# Side-chain swaps in a minibinder against a BIG2 domain-containing protein

A phenylalanine on one of the target's strands marks this site, with a binder strand and a binder helix both resting against it. The target is a BIG2 domain-containing protein from Candidatus Atribacteria bacterium HGW-Atribacteria-1, and the binder has 86 residues.

Target sequence: MTINDTTGLISWNPTAVGSYEVTVEVFDGSESTTQSFTITVNKALLTSIEVLPSSMTLEIGESKAITSVTAYYDNGTTVNIGLKNCEYESNKSNATVSTDGVITGVSSCTASTPVTITVTYIEDSITQTDTVSVVVTNPSPG

Starting binder: DYDINIIPKAPGLPELSYSVKSGKLRMREKPDSEPIEVESFEVDEKTRTLTIYTPDGTFVYKAKEPSIELLEALKELIEELKEKNQ

In silico complex, binder last:
């Protein structure tokens, strides 16, 4: 079976949004019959992201990484997003975050005033964010 | 992300949906049915049978010509799309 020129483009380019008719004609030696299908290509839109862990505690000088960013779509599916495809921002100098999502404690803060690390993912001009709450503590005596 | 939906016009065949980023293949027995994740499917040209394996069970459809040949081509298309998403 082959797909016509338009559907052939669809088979190689999944971003070609549209509705396409495919018709197959089969001859069984005495009669011809047809069957057709509609192929639709639609965008599935990003609805939210979830970052794990949602919180962490670090001693000064300690680093821990974000372990996952999960994207949720309006078609009910999810995708694990590569950490390098996200943007990261710390709202306070008490903790820093690398471009790979590694969080490092720099100076102590109280649990009532944690650092917020914001993770941002953009797809199809849709921006979604989630946060990691970080408490940075002084090392224990020893 | 993108959904590729395959909607047969012939009665008695399921709709198939492939989500490009997630790589998930799902089926609906009827247009109003809840989608079911497809683990795999087979097309047997000799018996003209589409078999769909899901966690909820196995679904078997007997297709008239030319539907089975189209489903073979679509199976190959889905496999090609999965390879390109690697």
């Amino acid at each position: 079976m082959t797909i016509n020129d338009t559907t052939g483009l669809i088979s190689w380019n999944p971003t070609a949004v549209g509705s396409y008719e495919v018709t197959v004609e089969v001859f069984d030696g005495s009669e011809s019959t047809t069957q057709s299908f509609t192929i639709t290509v639609n965008k599935a839109l990003l609805t939210s992201i979830e970052v794990l862990p949602s919180s962490m505690t670090l001693e000064i000088g300690e680093s821990k990484a974000i372990t996952s960013v999960t994207a949720y779509y309006d078609n009910g599916t999810t995708v694990n997003i590569g950490l390098k495809n996200c943007e990261y921002e710390s709202n306070k100098s008490n903790a820093t975050v690398s471009t790979d999502g590694v969080i490092t404690g720099v100076s102590s803060c109280t649990a009532s005033t944690p650092v917020t690390i914001t993770v941002t993912y953009i797809e199809d001009s849709i921006t979604q964010t989630d946060t990691v709450s970080v408490v940075v503590t002084n090392p224990s005596p020893g | 992300d993108y959904d590729i939906n395959i909607i047969p016009k012939a009665p008695g065949l399921p709709e198939l949906s492939y989500s490009v980023k997630s790589g998930k293949l799902r089926m609906r027995e009827k247009p109003d049915s809840e989608p079911i994740e497809v683990e795999s499917f087979e097309v047997d040209e000799k018996t003209r049978t589409l078999t769909i394996y899901t966690p909820d069970g196995t679904f078997v459809y007997k297709a008239k010509e030319p539907s089975i040949e189209l489903l073979e081509a679509l199976k190959e298309l889905i496999e090609e799309l999965k390879e390109k998403n690697q």

That phenylalanine is target F37. In the starting complex, binder residues 1 to 9 run antiparallel to target S36 through A44, joined by backbone hydrogen bonds, while binder L70 and A73 bring the helix against target V24, F37 and M1. Structures and outcomes are all computed: a predicted interface is scored, and nothing is measured in an assay. Each mutant is made from, and compared with, the best design so far, called the parent. Swaps always name binder residues.

1. I4→K is far inferior by the score. In the parent, this strand isoleucine only grazes target P14, I39, T40 and V41, and with lysine the binder has no reliable placement. Those neighbours are mostly nonpolar, so the likely cost is putting a charge where little can compensate for it.

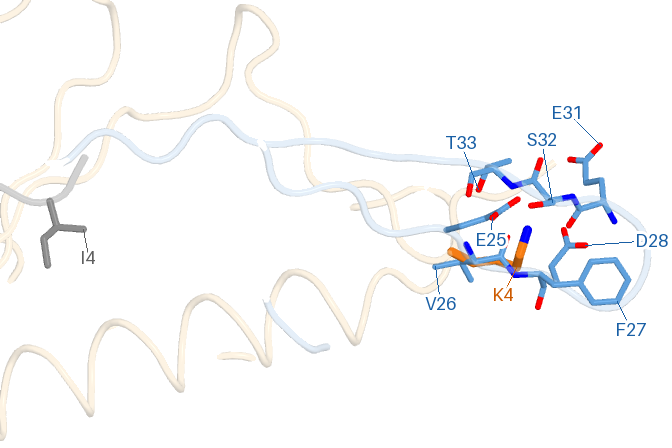
I4→K laid onto the parent's pose, with the old side chain gray, the new one orange and target residues, including V26, F27 and D28, blue. Here and below, any dashes link polar atoms that lie close in one sampled model; only those that persist from model to model count as bonds in the text.

2. P66→E gives stronger predicted binding and becomes the parent. The loop proline lay against target V26 and Q35, whereas the glutamate makes a backbone hydrogen bond to Q35. Binder L70 also gains contact with target S36, and binder D1 a hydrogen bond to target N75. Replacing proline frees a backbone NH and loosens the loop, which may let it settle better.

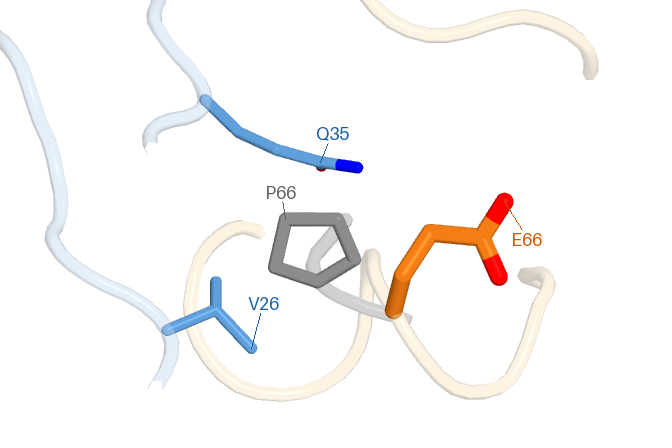
P66→E beside target V26 and Q35, with the old binder laid onto the new pose.

3. With D1→T/S67→T, predicted binding is much weaker. Binder D1 pairs with the backbone of target A44, touches Y73 and hydrogen bonds to N75, T77 and E123, while binder S67 hydrogen bonds to target Q35. The mutant's position on the target is uncertain. A branched threonine may fit poorly at either site, but the two effects cannot be separated.

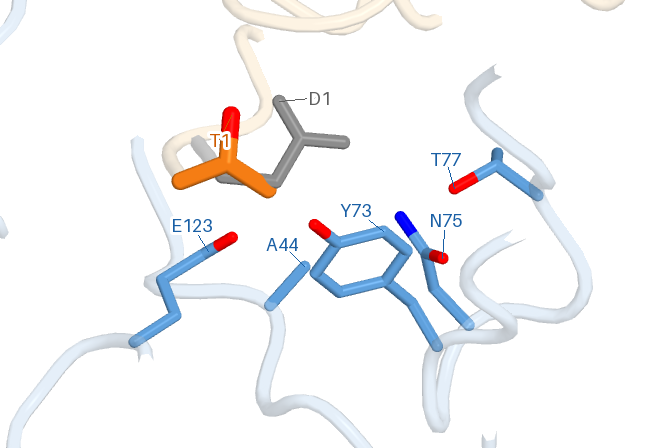
D1→T among target A44, Y73, N75, T77 and E123.

4. K9→R scores as far inferior. The parent's lysine lies against target S36 and pairs with its backbone, and the arginine version yields no dependable complex. Both side chains are positive, and the contacts do not explain so large a loss.

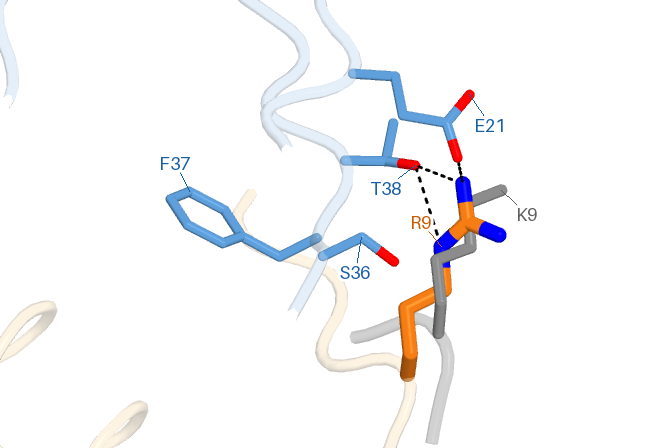
K9→R with target E21, S36, F37 and T38.

5. S22→T/S67→N makes predicted binding much weaker. Binder S22 only brushes target T77, T78 and V79, and binder S67 supplies a hydrogen bond to target Q35. The mutant cannot be placed with confidence. This pair and mutant 3 both remove S67, hinting that the small serine matters, although neither changes it alone.

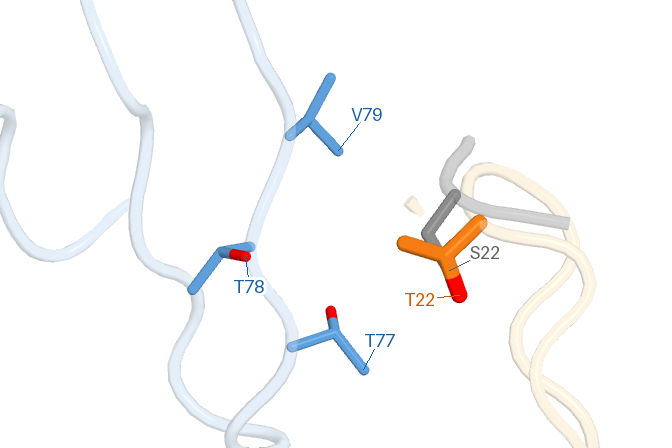
S22→T next to target T77, T78 and V79.

6. K21→L/L70→F is far inferior to the parent by the score. Leucine 21 keeps target V79 and reaches Y73, but gives up the lysine's contact with acidic E123. Binder L70 spans target V24, Q35, S36 and F37, whereas phenylalanine retains only F37. Hydrogen bonds from binder D3 to target N75 and binder S67 to target Q35 also go, though binder Y2 gains one to target K43. Either the lost charge or an ill-fitting ring could be responsible.

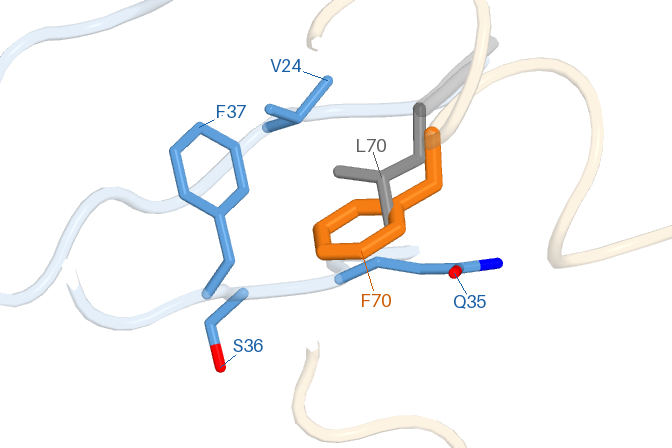
L70→F with target V24, Q35, S36 and F37.

7. D3→N is superior by the score and is carried forward. Both residues pair with the backbone of target N42, and both touch and hydrogen bond to N75. The differences lie elsewhere: binder N5 gains a hydrogen bond to target N42, while binder K21 and L70 leave target V79 and V24, respectively. A neutral amide, able to donate as well as accept hydrogen bonds, plausibly suits this cluster of asparagines better than a carboxylate.

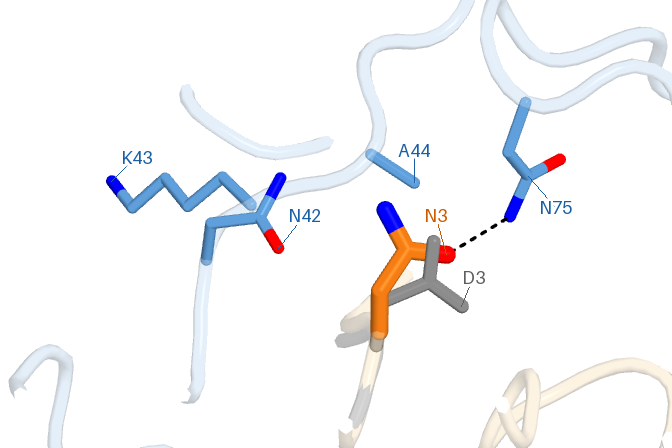
D3→N alongside target N42, K43, A44 and N75.

8. For P8→L/E80→R, predicted binding is far weaker, and no trustworthy arrangement emerges. Binder P8 makes only light contact with target S36 and F37, and binder E80 has no consistent partner on the target. Lost contacts therefore explain little. Proline may shape the end of the binder strand, but the pair leaves the cause open.

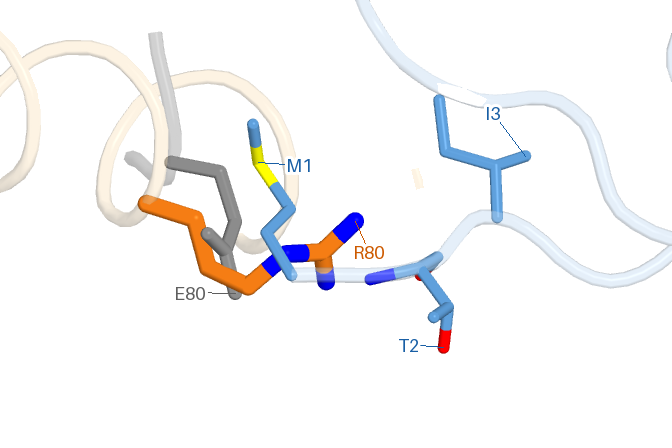
E80→R laid onto the parent's pose, with target M1, T2 and I3.

9. E66→N/E80→N scores about level with the parent and is not kept. At binder position 66, glutamate by now only skims target V26 and Q35, and asparagine does the same. The new N80 just reaches target I10. Neither negative charge appears essential, which suggests that mutant 2 owes more to losing proline than to gaining an acid.

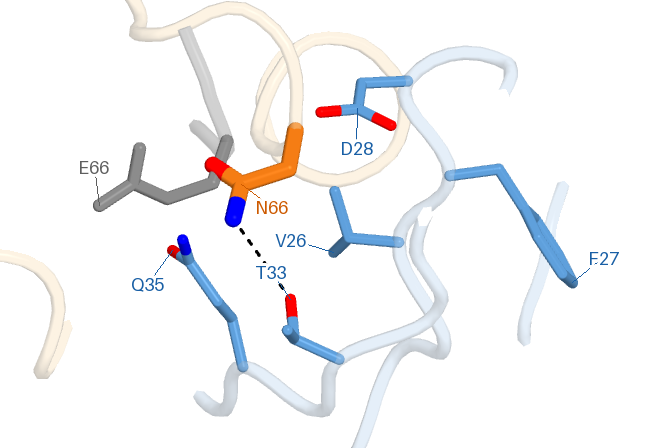
E66→N near target V26, F27, D28, T33 and Q35.

10. N5→A leaves predicted binding much weaker. Binder N5 pairs with the backbone of target T40 and also hydrogen bonds to T40 and N42 through its side chain. Alanine could in principle keep the backbone pairing, yet the mutant finds no convincing position, so the amide's bonds probably help hold the strand in register.

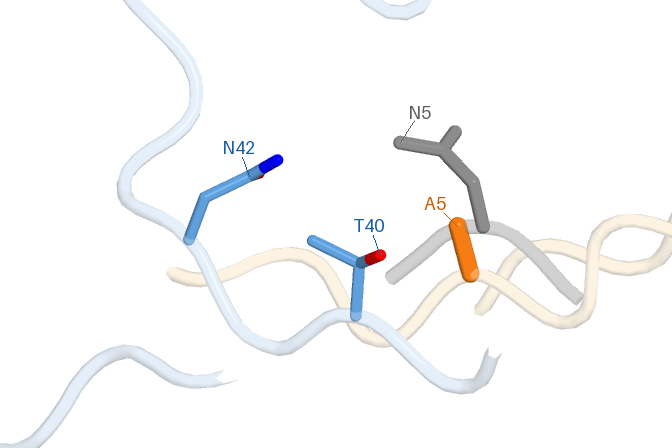
N5→A opposite target T40 and N42.

11. V20→W/K84→E is superior by the score, and both swaps join the parent. Valine 20 touches target P14, and tryptophan extends that contact to T15. On the helix, lysine 84 hydrogen bonds to the backbone of target W12, which glutamate only grazes. A broad ring against proline is a favourable kind of packing and a plausible source of the gain, but neither swap is tested alone.

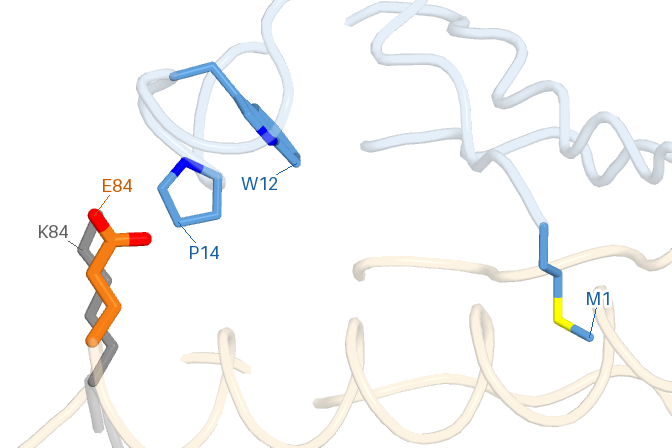
K84→E with target M1, W12 and P14.

12. Y2→K/A73→G has far weaker predicted binding, with no reliable docking. Binder Y2 lies across target T15, V17, V41 and K43, and binder A73 sits against target F37. Lysine removes the aromatic surface and would bring a positive charge near target K43. Glycine removes a methyl group and tends to destabilize helices, so either swap could do the damage.

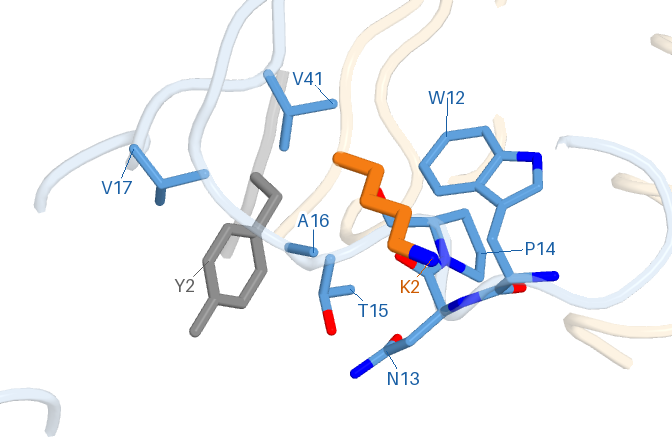
Y2→K laid onto the parent's pose, with target residues including P14, T15, V17 and V41.

13. By the score, P8→D is far inferior. The proline's contact with target S36 and F37 is marginal, yet without it the complex becomes uncertain, as in mutant 8. Here a change at position 8 is enough by itself. The contacts offer no explanation, though the rigid ring may set the backbone's course between binder I7 and K9, which both pair with the target.

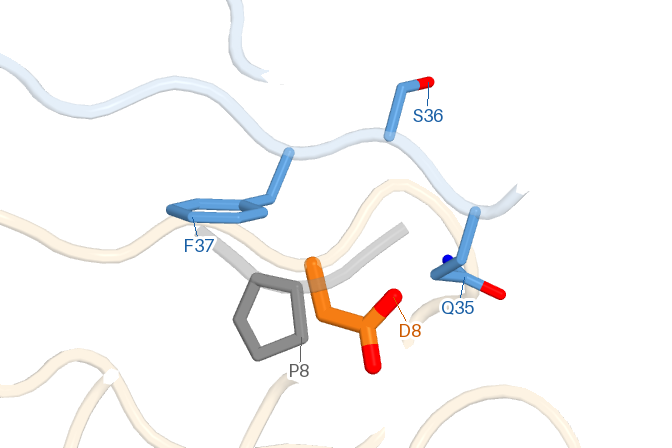
P8→D beside target Q35, S36 and F37.

14. N3→D, a return to the starting residue, makes predicted binding weaker. Aspartate keeps the backbone pairing with target N42 and still touches N75, but no longer hydrogen bonds to it. Binder N5 loses its bond to target N42, and binder R26 its packing against N75. Target T77 now bonds to binder D1 instead of S19. Together with mutant 7, this supports a preference for the neutral amide in two backgrounds.

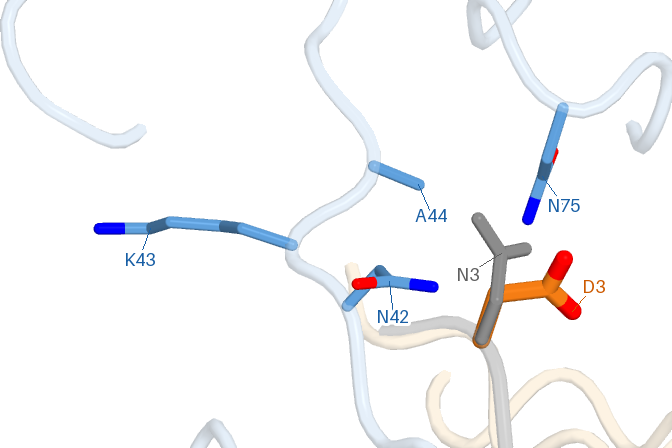
N3→D with target N42, K43, A44 and N75.

15. N5→Y proves far inferior by the score. Tyrosine preserves the backbone pairing with target T40 and rests on T40 and N42, but the asparagine's side-chain hydrogen bonds are gone. Among other shifts, binder N3 gains a bond to target N42 and binder Y2 loses target V41. With alanine also disfavoured, this position seems to need hydrogen bonding that bulk cannot replace.

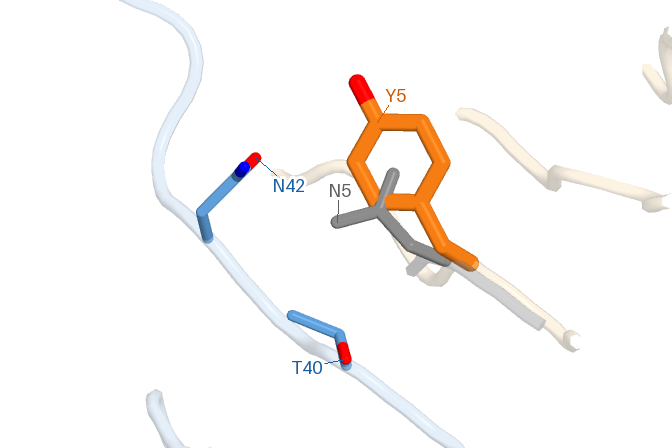
N5→Y across from target T40 and N42.

16. After L74→K, predicted binding is much weaker and the binder's placement is unresolved. The helix leucine has only a glancing contact with target F37. Lysine may bring charge too near that nonpolar patch or disturb the binder's own packing, and the contacts cannot tell these apart.

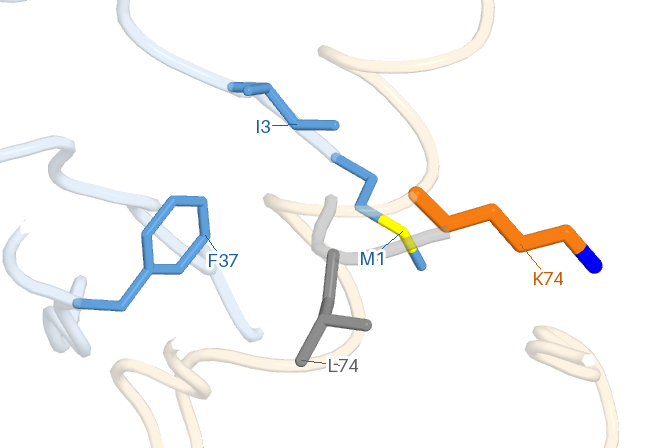
L74→K laid onto the parent's pose, with target M1, I3 and F37.

17. L77→M/L81→V scores as far inferior. Binder L77 presses against target F37 and I39, whereas methionine holds no lasting contact. Position 81 trades a faint touch on target P14 for one on I10. Binder N3 gains packing against target N42, and binder S19 loses its bond to target T77. The missing L77 contact is a plausible cause, though the swaps are not separated.

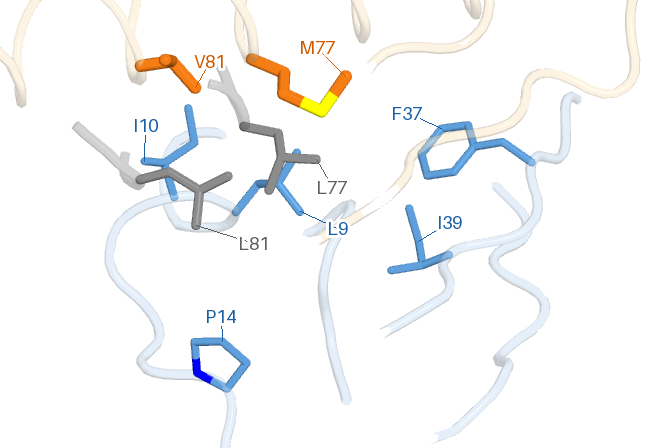
L77→M/L81→V with target L9, I10, P14, F37 and I39.

18. D1→M gives much weaker predicted binding. Methionine retains the backbone bonds to target A44 and E123 and the packing against A44 and Y73, and it adds T77 and V79. However, binder S19 loses its hydrogen bond to target T77, and binder K21 its contact with E123. The longer side chain may displace these neighbours, costing more than its extra packing returns.

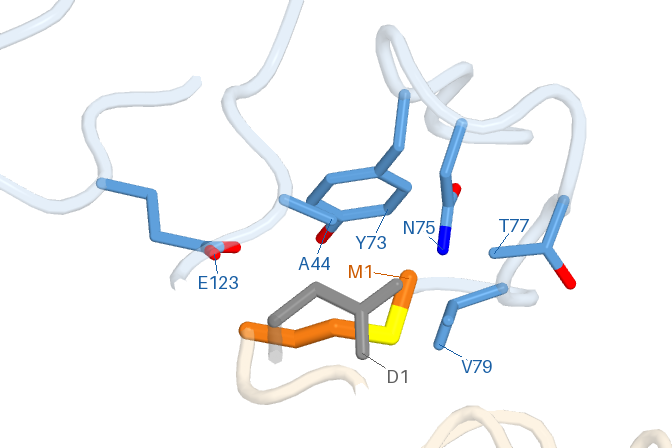
D1→M among target A44, Y73, N75, T77, V79 and E123.

19. K9→E leaves predicted binding essentially unchanged, and the parent stays. The salt bridge to target E21 disappears, but glutamate keeps the backbone pairing with target S36, touches F37 and hydrogen bonds to T38. Binder E84 also settles against target W12. These gains may offset the loss. A positive charge thus seems dispensable here, and the arginine result remains unexplained.

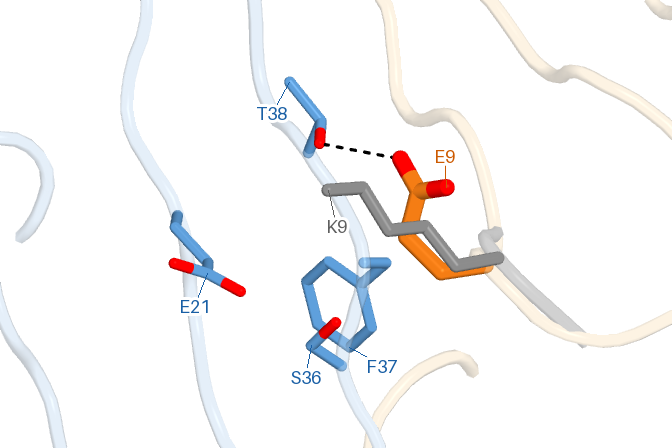
K9→E with target E21, S36, F37 and T38.

The best design is mutant 11, which carries D3→N/V20→W/P66→E/K84→E. It is far superior to the starting binder by the score, and its interface is predicted with confidence.

Final binder: DYNINIIPKAPGLPELSYSWKSGKLRMREKPDSEPIEVESFEVDEKTRTLTIYTPDGTFVYKAKEESIELLEALKELIEELKEENQ

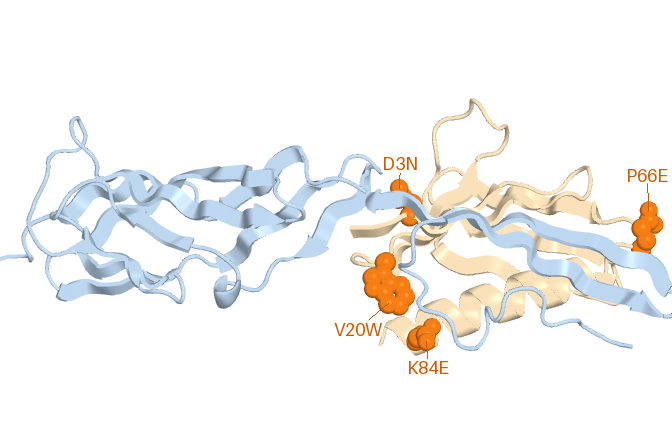
The whole final complex, with the target pale blue, the binder pale orange and the side chains that differ from the start as orange spheres.

The predictions favor a binder strand paired with the backbone of target S36, T38, T40, N42 and A44, with side chains matched to each face. On the polar face, they favor asparagine at binder positions 3 and 5, bonding to target N75, T40 and N42, and a short aspartate at position 1. On the other face, binder Y2, I4 and I6 supply aromatic and aliphatic surface for target V17, P14, V41 and F37. Proline is preferred at binder position 8, while position 9 accepts lysine or glutamate.

Around the strand, the favored design covers target F37 and I39 with binder L70, A73 and L77, keeping L74 close by. It also lays binder W20 over target P14 and T15, a swap assessed only together with E84. Binder S67, S19 and K21 meet target Q35, T77 and E123, respectively, and a polar residue replaces proline at binder position 66.

The predictions disfavor lysine at binder positions 4 and 74, aspartate at 3 and 8, arginine at 9, and removing the amide at 5. They also argue against larger, more hydrophobic side chains at positions 1 and 5, where added packing comes at the expense of hydrogen bonds.